Student: A phenylalanine sits on a loop between helices of this target, the DUF7736 domain-containing protein from Enterococcus, and several residues of our nanobody gather around its ring.

The target sequence is: MTDQEKVIFSAYTSIYISSNISAMHEYIESKIKRTLFSHELIDPEVQKEIREKVSSDYNKIDVTERKKVERALYE

The starting nanobody is: DVQLVESGGGSVQAGGSLRLSCAASGRTSSIKEMAWFRQAPGKEREFVVAIMMKSGATSYADSVKGRFTISVDNAKDTVYLQMNSLKPEDTAVYYCAAVVRYSYAGGGYSYWGLGTQVTVSS

The two are predicted to dock like this:
């Protein structure tokens, strides 16, 4: 995965594989089109909004790469 | 490092007002966001209000909208919480918190004050 794909994956799944937290914060704000406060990062309703807004970008990540990370989490 | 000290807590009758202060010291230019949380006995700590230090953008919990107002004095590195129309349900320890670096593990609130007690009597 590229660095940007790691950002997208982390935003969609809430499984943080990106080391660039500031880039992820900016990316999410660009997708939800509002300021993101720290308390919202753990709010399930906000996480759902983020998933919905990021899903188009997430689905463009190579499906083999996505499944590889998902499999590693369950092994 | 950043240190946070709350003040202004106390006891008040329902319908009354209080103003809390949170003074920041240390590396205060690194603070991105400041917030108030509260915790009543036997309950989980809950979010009250936050302010982005650069933009002034605010977020309020629904339970306090229209009654509480956050403001900032950047010259003194201090945030204020004006609490009006207080209810017994507002009784809690109020904590000031600060974000220097965002974190998805715990929301990024790495610095906390010791809290100030607010008690609202019927």
């Amino acid at each position: 995965m590229t660095d940007q794909e790691k950002v997208i994956f982390s935003a969609y799944t809430s499984i943080y594989i990106s080391s660039n937290i500031s880039a992820m914060h900016e990316y999410i704000e660009s997708k939800i089109k509002r300021t993101l406060f720290s308390h919202e990062l753990i709010d399930p309703e906000v996480q759902k909004e983020i998933r919905e807004k990021v899903s188009s970008d997430y689905n463009k990540i190579d499906v083999t790469e996505r499944k590889k990370v998902e499999r590693a989490l369950y092994e | 490092d950043v240190q946070l000290v709350e003040s202004g807590g106390g006891s008040v009758q329902a319908g009354g007002s209080l103003r809390l202060s949170c003074a920041a010291s240390g590396r205060t230019s690194s603070i991105k966001e400041m917030a108030w949380f509260r915790q009543a006995p036997g309950k989980e700590r809950e979010f009250v209000v936050a302010i982005m230090m650069k933009s002034g953008a605010t977020s309020y919990a629904d339970s306090v909208k229209g009654r509480f107002t956050i403001s900032v004095d950047n010259a003194k590195d201090t945030v204020y919480l004006q609490m009006n129309s207080l209810k017994p349900e507002d009784t809690a320890v109020y904590y000031c918190a600060a974000v220097v670096r965002y974190s998805y593990a715990g929301g990024g609130y790495s610095y906390w004050g010791l809290g100030t007690q607010v008690t609202v009597s019927s």

Tutor: That phenylalanine is F37, numbering sequentially along each chain rather than by an antibody scheme. All structures and binding outcomes here are computed predictions, with no assay behind them. Each mutant is compared with the working design, the best so far.

Student: The first mutant combines E33Y, I51P, Y102T and S103V. The binder's E33 touches target F37 and hydrogen-bonds to S38, and its Y102 meets target H25. I51 and S103 only graze the target.

Tutor: It ranks lower, and its placement is uncertain. Losing the glutamate's hydrogen bonds could matter, as could a proline in CDR2, but the effects cannot be separated.

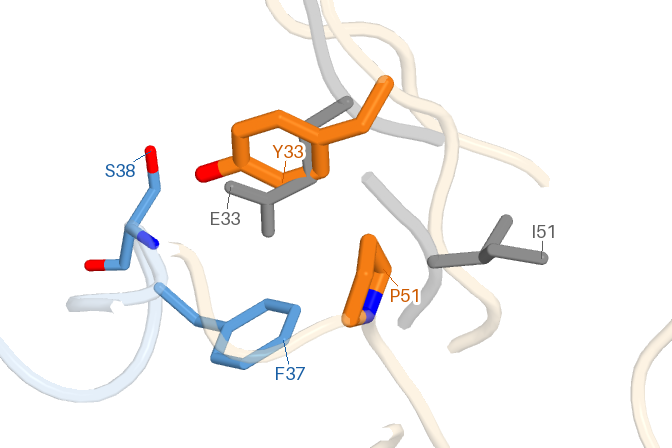
E33Y and I51P laid onto the earlier pose near F37 and S38, with old side chains gray, new ones orange and target residues blue. In every panel, a dashed line is a polar contact in that particular model; the discussion ignores those that don't recur across predictions.

Student: What about G107P in CDR3, where the glycine backbone hydrogen-bonds to target S38?

Tutor: The ranking is essentially unchanged, so the starting design stays. Proline lacks a backbone NH and stiffens a loop, but with no reliable pose, this says little about that bond.

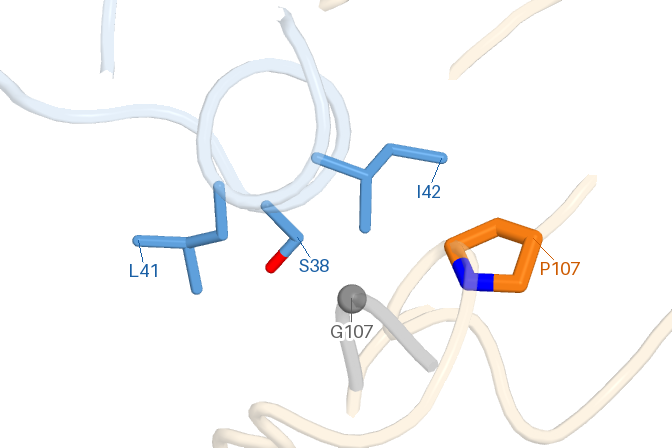
G107P beside target S38, L41 and I42.

Student: And M52R in CDR2? The methionine lies against target T35 and F37.

Tutor: That is predicted to stabilize the complex greatly, and it becomes the working design. The arginine keeps T35, forms a salt bridge with target E29, and hydrogen-bonds to H25 and the L36 backbone. Its long, positively charged side chain probably suits this polar patch by linking helix and loop. Binder V99 and Y102 gain contacts too, although E33 loses a hydrogen bond to target S38.

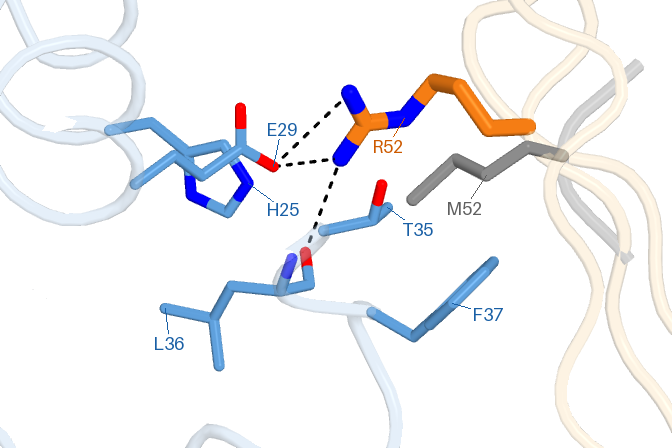
M52R among target H25, E29, T35, L36 and F37.

Student: Nearby in CDR2, the binder's A50 touches target F37. What does A50E do?

Tutor: It comes out ahead in the prediction and is carried forward alongside R52. The glutamate retains F37, reaches target S38, and hydrogen-bonds to both the backbone and side chain of H39. Supplying acceptors that alanine lacks likely outweighs binder Y102 losing its contact with S38.

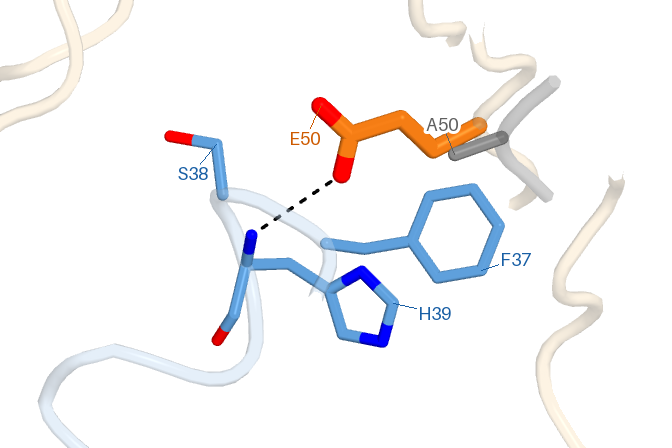
A50E with target F37, S38 and H39.

Student: How does G108H fare? This CDR3 glycine just brushes target S38.

Tutor: It is expected to hurt. Histidine gains no real contact, and binder Y109 stops resting against target H39. A side chain here may disturb the loop while offering nothing in return.

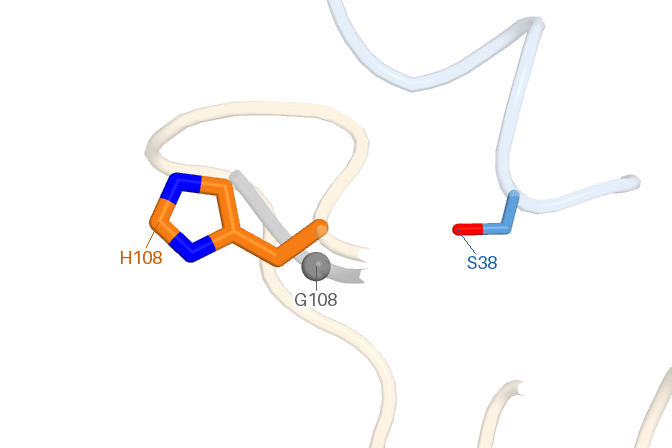
G108H near target S38.

Student: Suppose we combine K32R, Y102F, S103R and Y109W. Binder Y102 contacts target H25 and L41, while Y109 contacts S38 and H39 and hydrogen-bonds to the H39 backbone. K32 and S103 are peripheral.

Tutor: The mutant ranks far lower, without a trustworthy pose. Both tyrosines lose their hydroxyls and bulk is added, so lost bonding or crowding is plausible, but no individual change can be blamed.

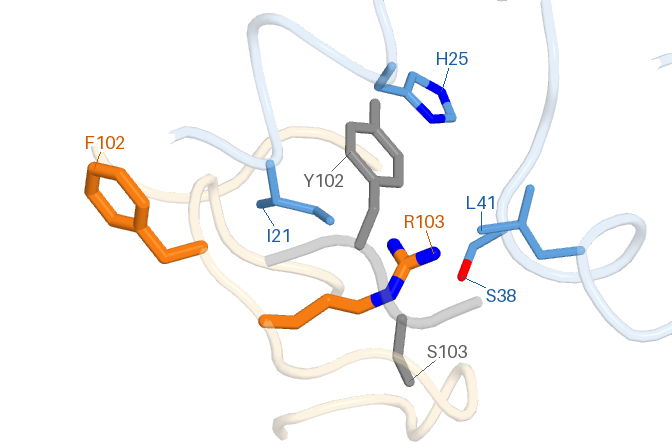
Y102F and S103R laid onto the earlier pose near target I21, H25, S38 and L41.

Student: Now take K32R, R52K, Y104A and A105S. Binder R52 has its polar network, and Y104 in CDR3 lies against target M24, H25, I28 and L41, hydrogen-bonding to H25. K32 and A105 hardly reach the target.

Tutor: These fall far behind in the prediction, and no dependable placement emerges. Lysine keeps the charge but offers fewer hydrogen-bonding directions, while alanine removes a whole ring. Either could contribute, as could the other changes.

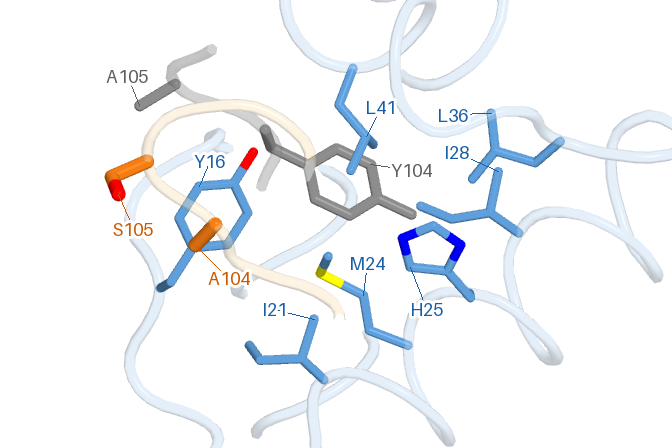
Y104A and A105S beside target Y16, I21, M24, H25, I28, L36 and L41.

Student: What if the only change is Y104D, replacing that ring against target M24, H25, I28 and L41?

Tutor: A large destabilization is predicted. Aspartate touches only target Y16, and binder V99 and Y102 lose contacts as well, although G107 regains its bond to target S38. A short, charged side chain seems poorly suited to this largely hydrophobic pocket.

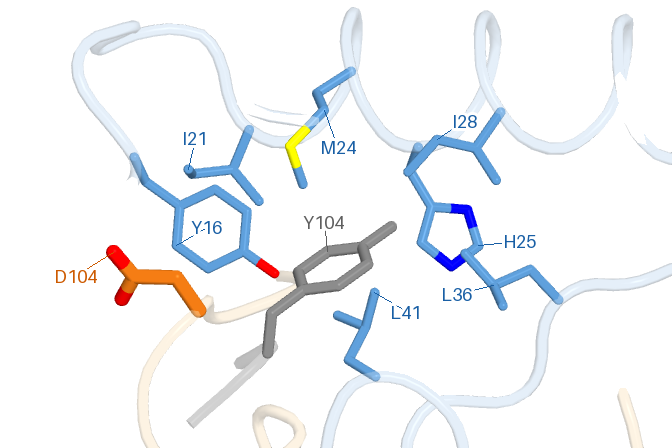
Y104D with target Y16, I21, M24, H25, I28, L36 and L41.

Student: Consider E33D, I51V, T58N and Y102D. Binder E33 touches target F37 and bonds to the S38 backbone, Y102 meets H25 and L41, and I51 and T58 skim F37.

Tutor: This set ranks much lower. The pose shifts: D33 retains only F37, D102 makes a backbone hydrogen bond to target S22, and K32 bonds to H25. Meanwhile, binder E50 loses its bond to the H39 backbone and R52 its bond to H25. The new bonds apparently cannot compensate, though which change drives the shift is unclear.

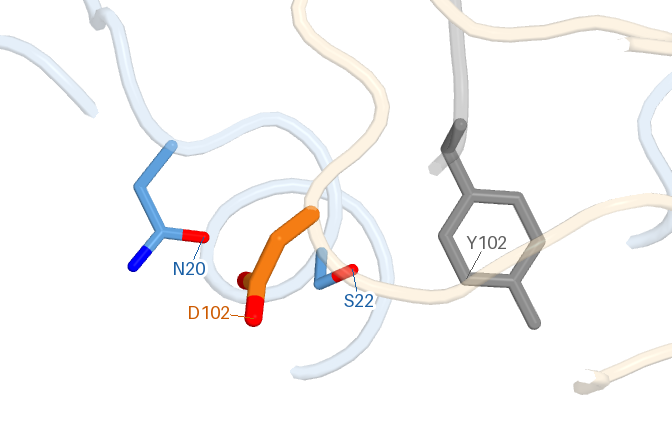
Y102D near target N20 and S22, with the old binder laid onto the new pose.

Student: Back at the glycine brushing target S38, what happens with G108K?

Tutor: It is expected to hurt substantially. Lysine also only grazes S38, binder Y109 loses its packing against H39, and R52 loses its hydrogen bond to H25. The disturbance may spread beyond this loop, but the contacts do not fully explain so large a drop.

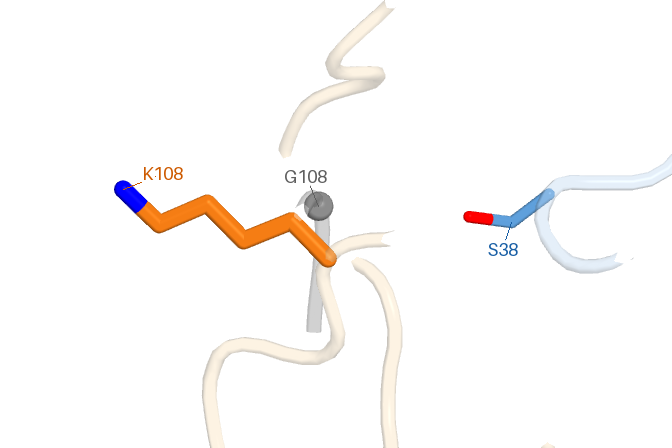
G108K near target S38.

Student: The binder's S59 in CDR2 rests against target F37. How about S59L?

Tutor: The prediction is about level, so serine stays. Leucine touches target H39 and E40 as well as F37, and binder Y102 regains S38, but E50 loses its hydrogen bond to the H39 side chain. The gains and loss may simply cancel.

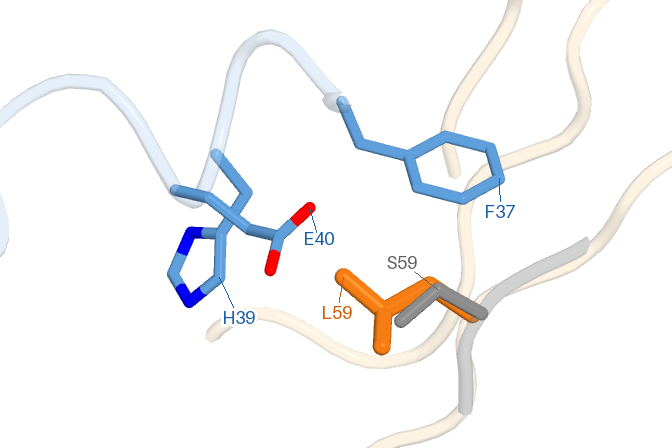
S59L with target F37, H39 and E40.

Student: And Y104A alone, where tyrosine contacts target M24, I28 and L41 and bonds to H25?

Tutor: It comes out far behind in the prediction. Alanine touches target Y16 and I21 but gives up the tyrosine's contacts, and neighboring contacts shift as they do with aspartate. Since an uncharged replacement also suffers, the missing ring and hydroxyl are the likely common cause.

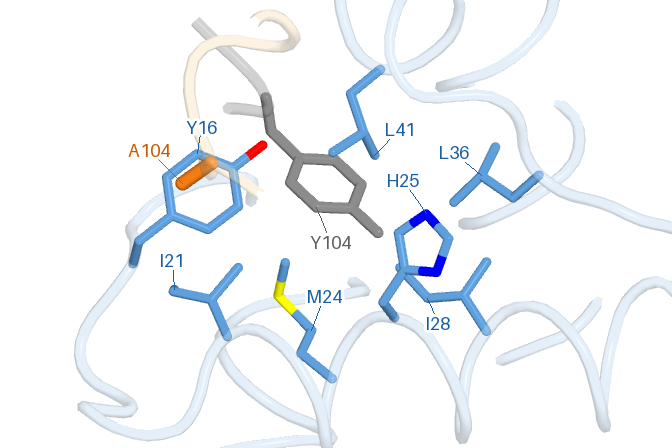
Y104A with target Y16, I21, M24, H25, I28, L36 and L41.

Student: What about E33R in CDR1? The glutamate touches target F37 and hydrogen-bonds to the S38 backbone.

Tutor: That is predicted to destabilize the complex severely, and the binder's position becomes uncertain. Arginine is longer, reverses the charge and cannot accept a hydrogen bond as glutamate does, so it may be a poor match for this loop.

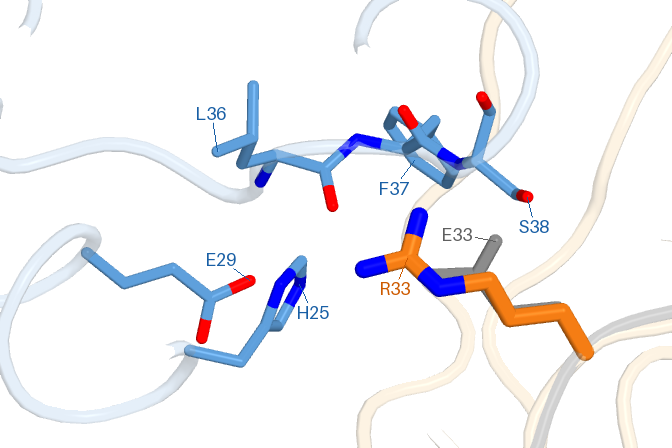
E33R laid onto the earlier pose near target H25, E29, L36, F37 and S38.

Student: Take S103N, A105V, G106N and G108K together in CDR3. The old residues make only glancing contact with target L41, I42 or S38.

Tutor: The combination ranks higher and becomes the working design. V105 meets target Y16, and binder Y104 adds L36, although Y109 loses its packing against H39. The asparagines remain peripheral, and K108 has no steady target contact. Better hydrophobic packing may explain the gain, but no change can take sole credit. G108K alone is expected to hurt substantially, so its effect seems to depend on the surrounding loop.

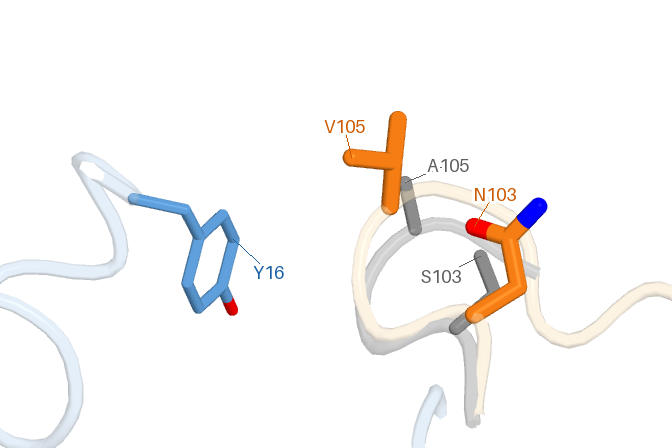
A105V and S103N with target Y16.

Student: What does R52L do? The arginine pairs with target E29, bonds to H25 and the L36 backbone, and touches T35.

Tutor: Leucine ranks far lower. It touches T35 and F37, like the original methionine, but makes none of those polar bonds. Binder E33, E50 and A57 lose some packing too, although E33 regains a bond to target S38. Both hydrophobic residues trail arginine, suggesting that its polar network is what counts.

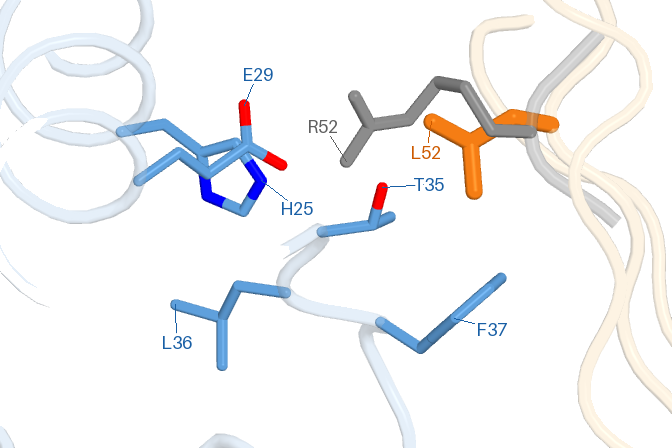
R52L among target H25, E29, T35, L36 and F37.

Student: The binder's V99 in CDR3 sits against target S38. What about V99Y?

Tutor: It is expected to hurt badly, and no convincing pose results. Tyrosine may be too large for the space valine occupies, though there is no dependable structure to confirm crowding.

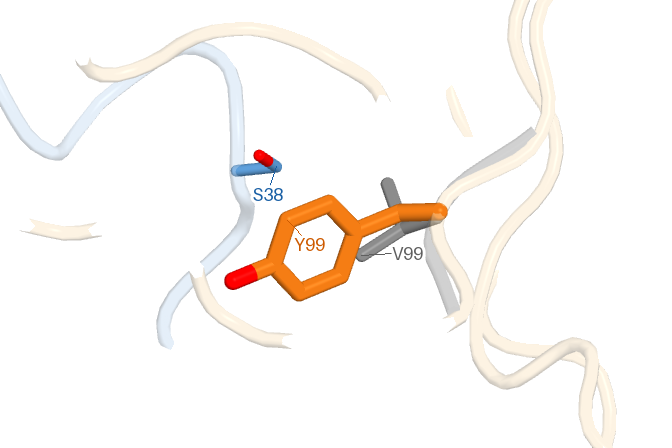
V99Y laid onto the earlier pose near target S38.

Student: And E33H, replacing the glutamate that touches target F37 and bonds to the S38 backbone?

Tutor: It comes out behind in the prediction. Histidine keeps F37 but loses the bond. Binder E50 picks up a bond to the S38 backbone, yet R52 loses its bonds to H25 and L36, and V99 loses S38. Together with E33R, this suggests that glutamate both engages the target loop and helps position its neighbors.

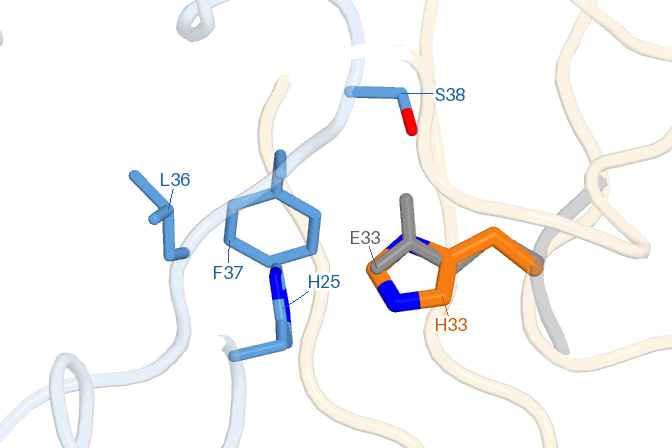
E33H with target H25, L36, F37 and S38.

Student: Which design is best overall?

Tutor: The one carrying M52R, A50E, S103N, A105V, G106N and G108K. It ranks far higher than the start, with a confidently predicted interface.

Its sequence is: DVQLVESGGGSVQAGGSLRLSCAASGRTSSIKEMAWFRQAPGKEREFVVEIRMKSGATSYADSVKGRFTISVDNAKDTVYLQMNSLKPEDTAVYYCAAVVRYNYVNGKYSYWGLGTQVTVSS

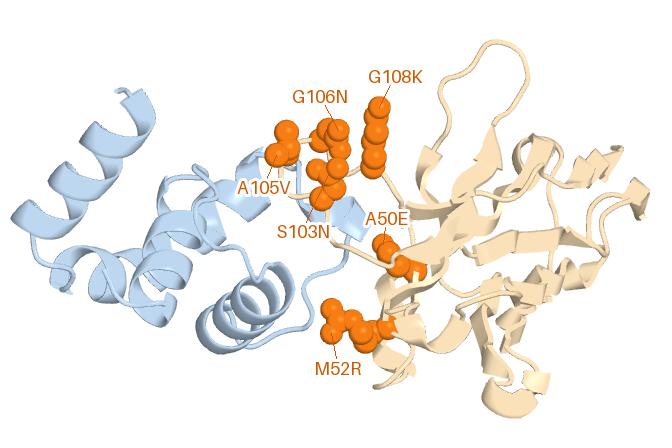
The final complex, with the target pale blue, the binder pale orange and side chains that differ from the start as orange spheres.

Student: So what does this target want from a binder?

Tutor: The predictions favor arginine at binder position 52, reaching target E29, H25 and the L36 backbone, and glutamates at 33 and 50, flanking target F37 and hydrogen-bonding to S38 and H39. They favor tyrosine at 104, filling the hydrophobic pocket around target M24, I28 and L41 while bonding to H25, and a compact valine at 99 against S38. Binder F47, Y102, V105 and Y109 add packing, although none is changed alone.

They disfavor hydrophobic replacements at 52, small residues at 104, arginine or histidine at 33, tyrosine at 99, and histidine or lysine at 108 as a lone change. Extra bulk at 59 brings no clear predicted gain.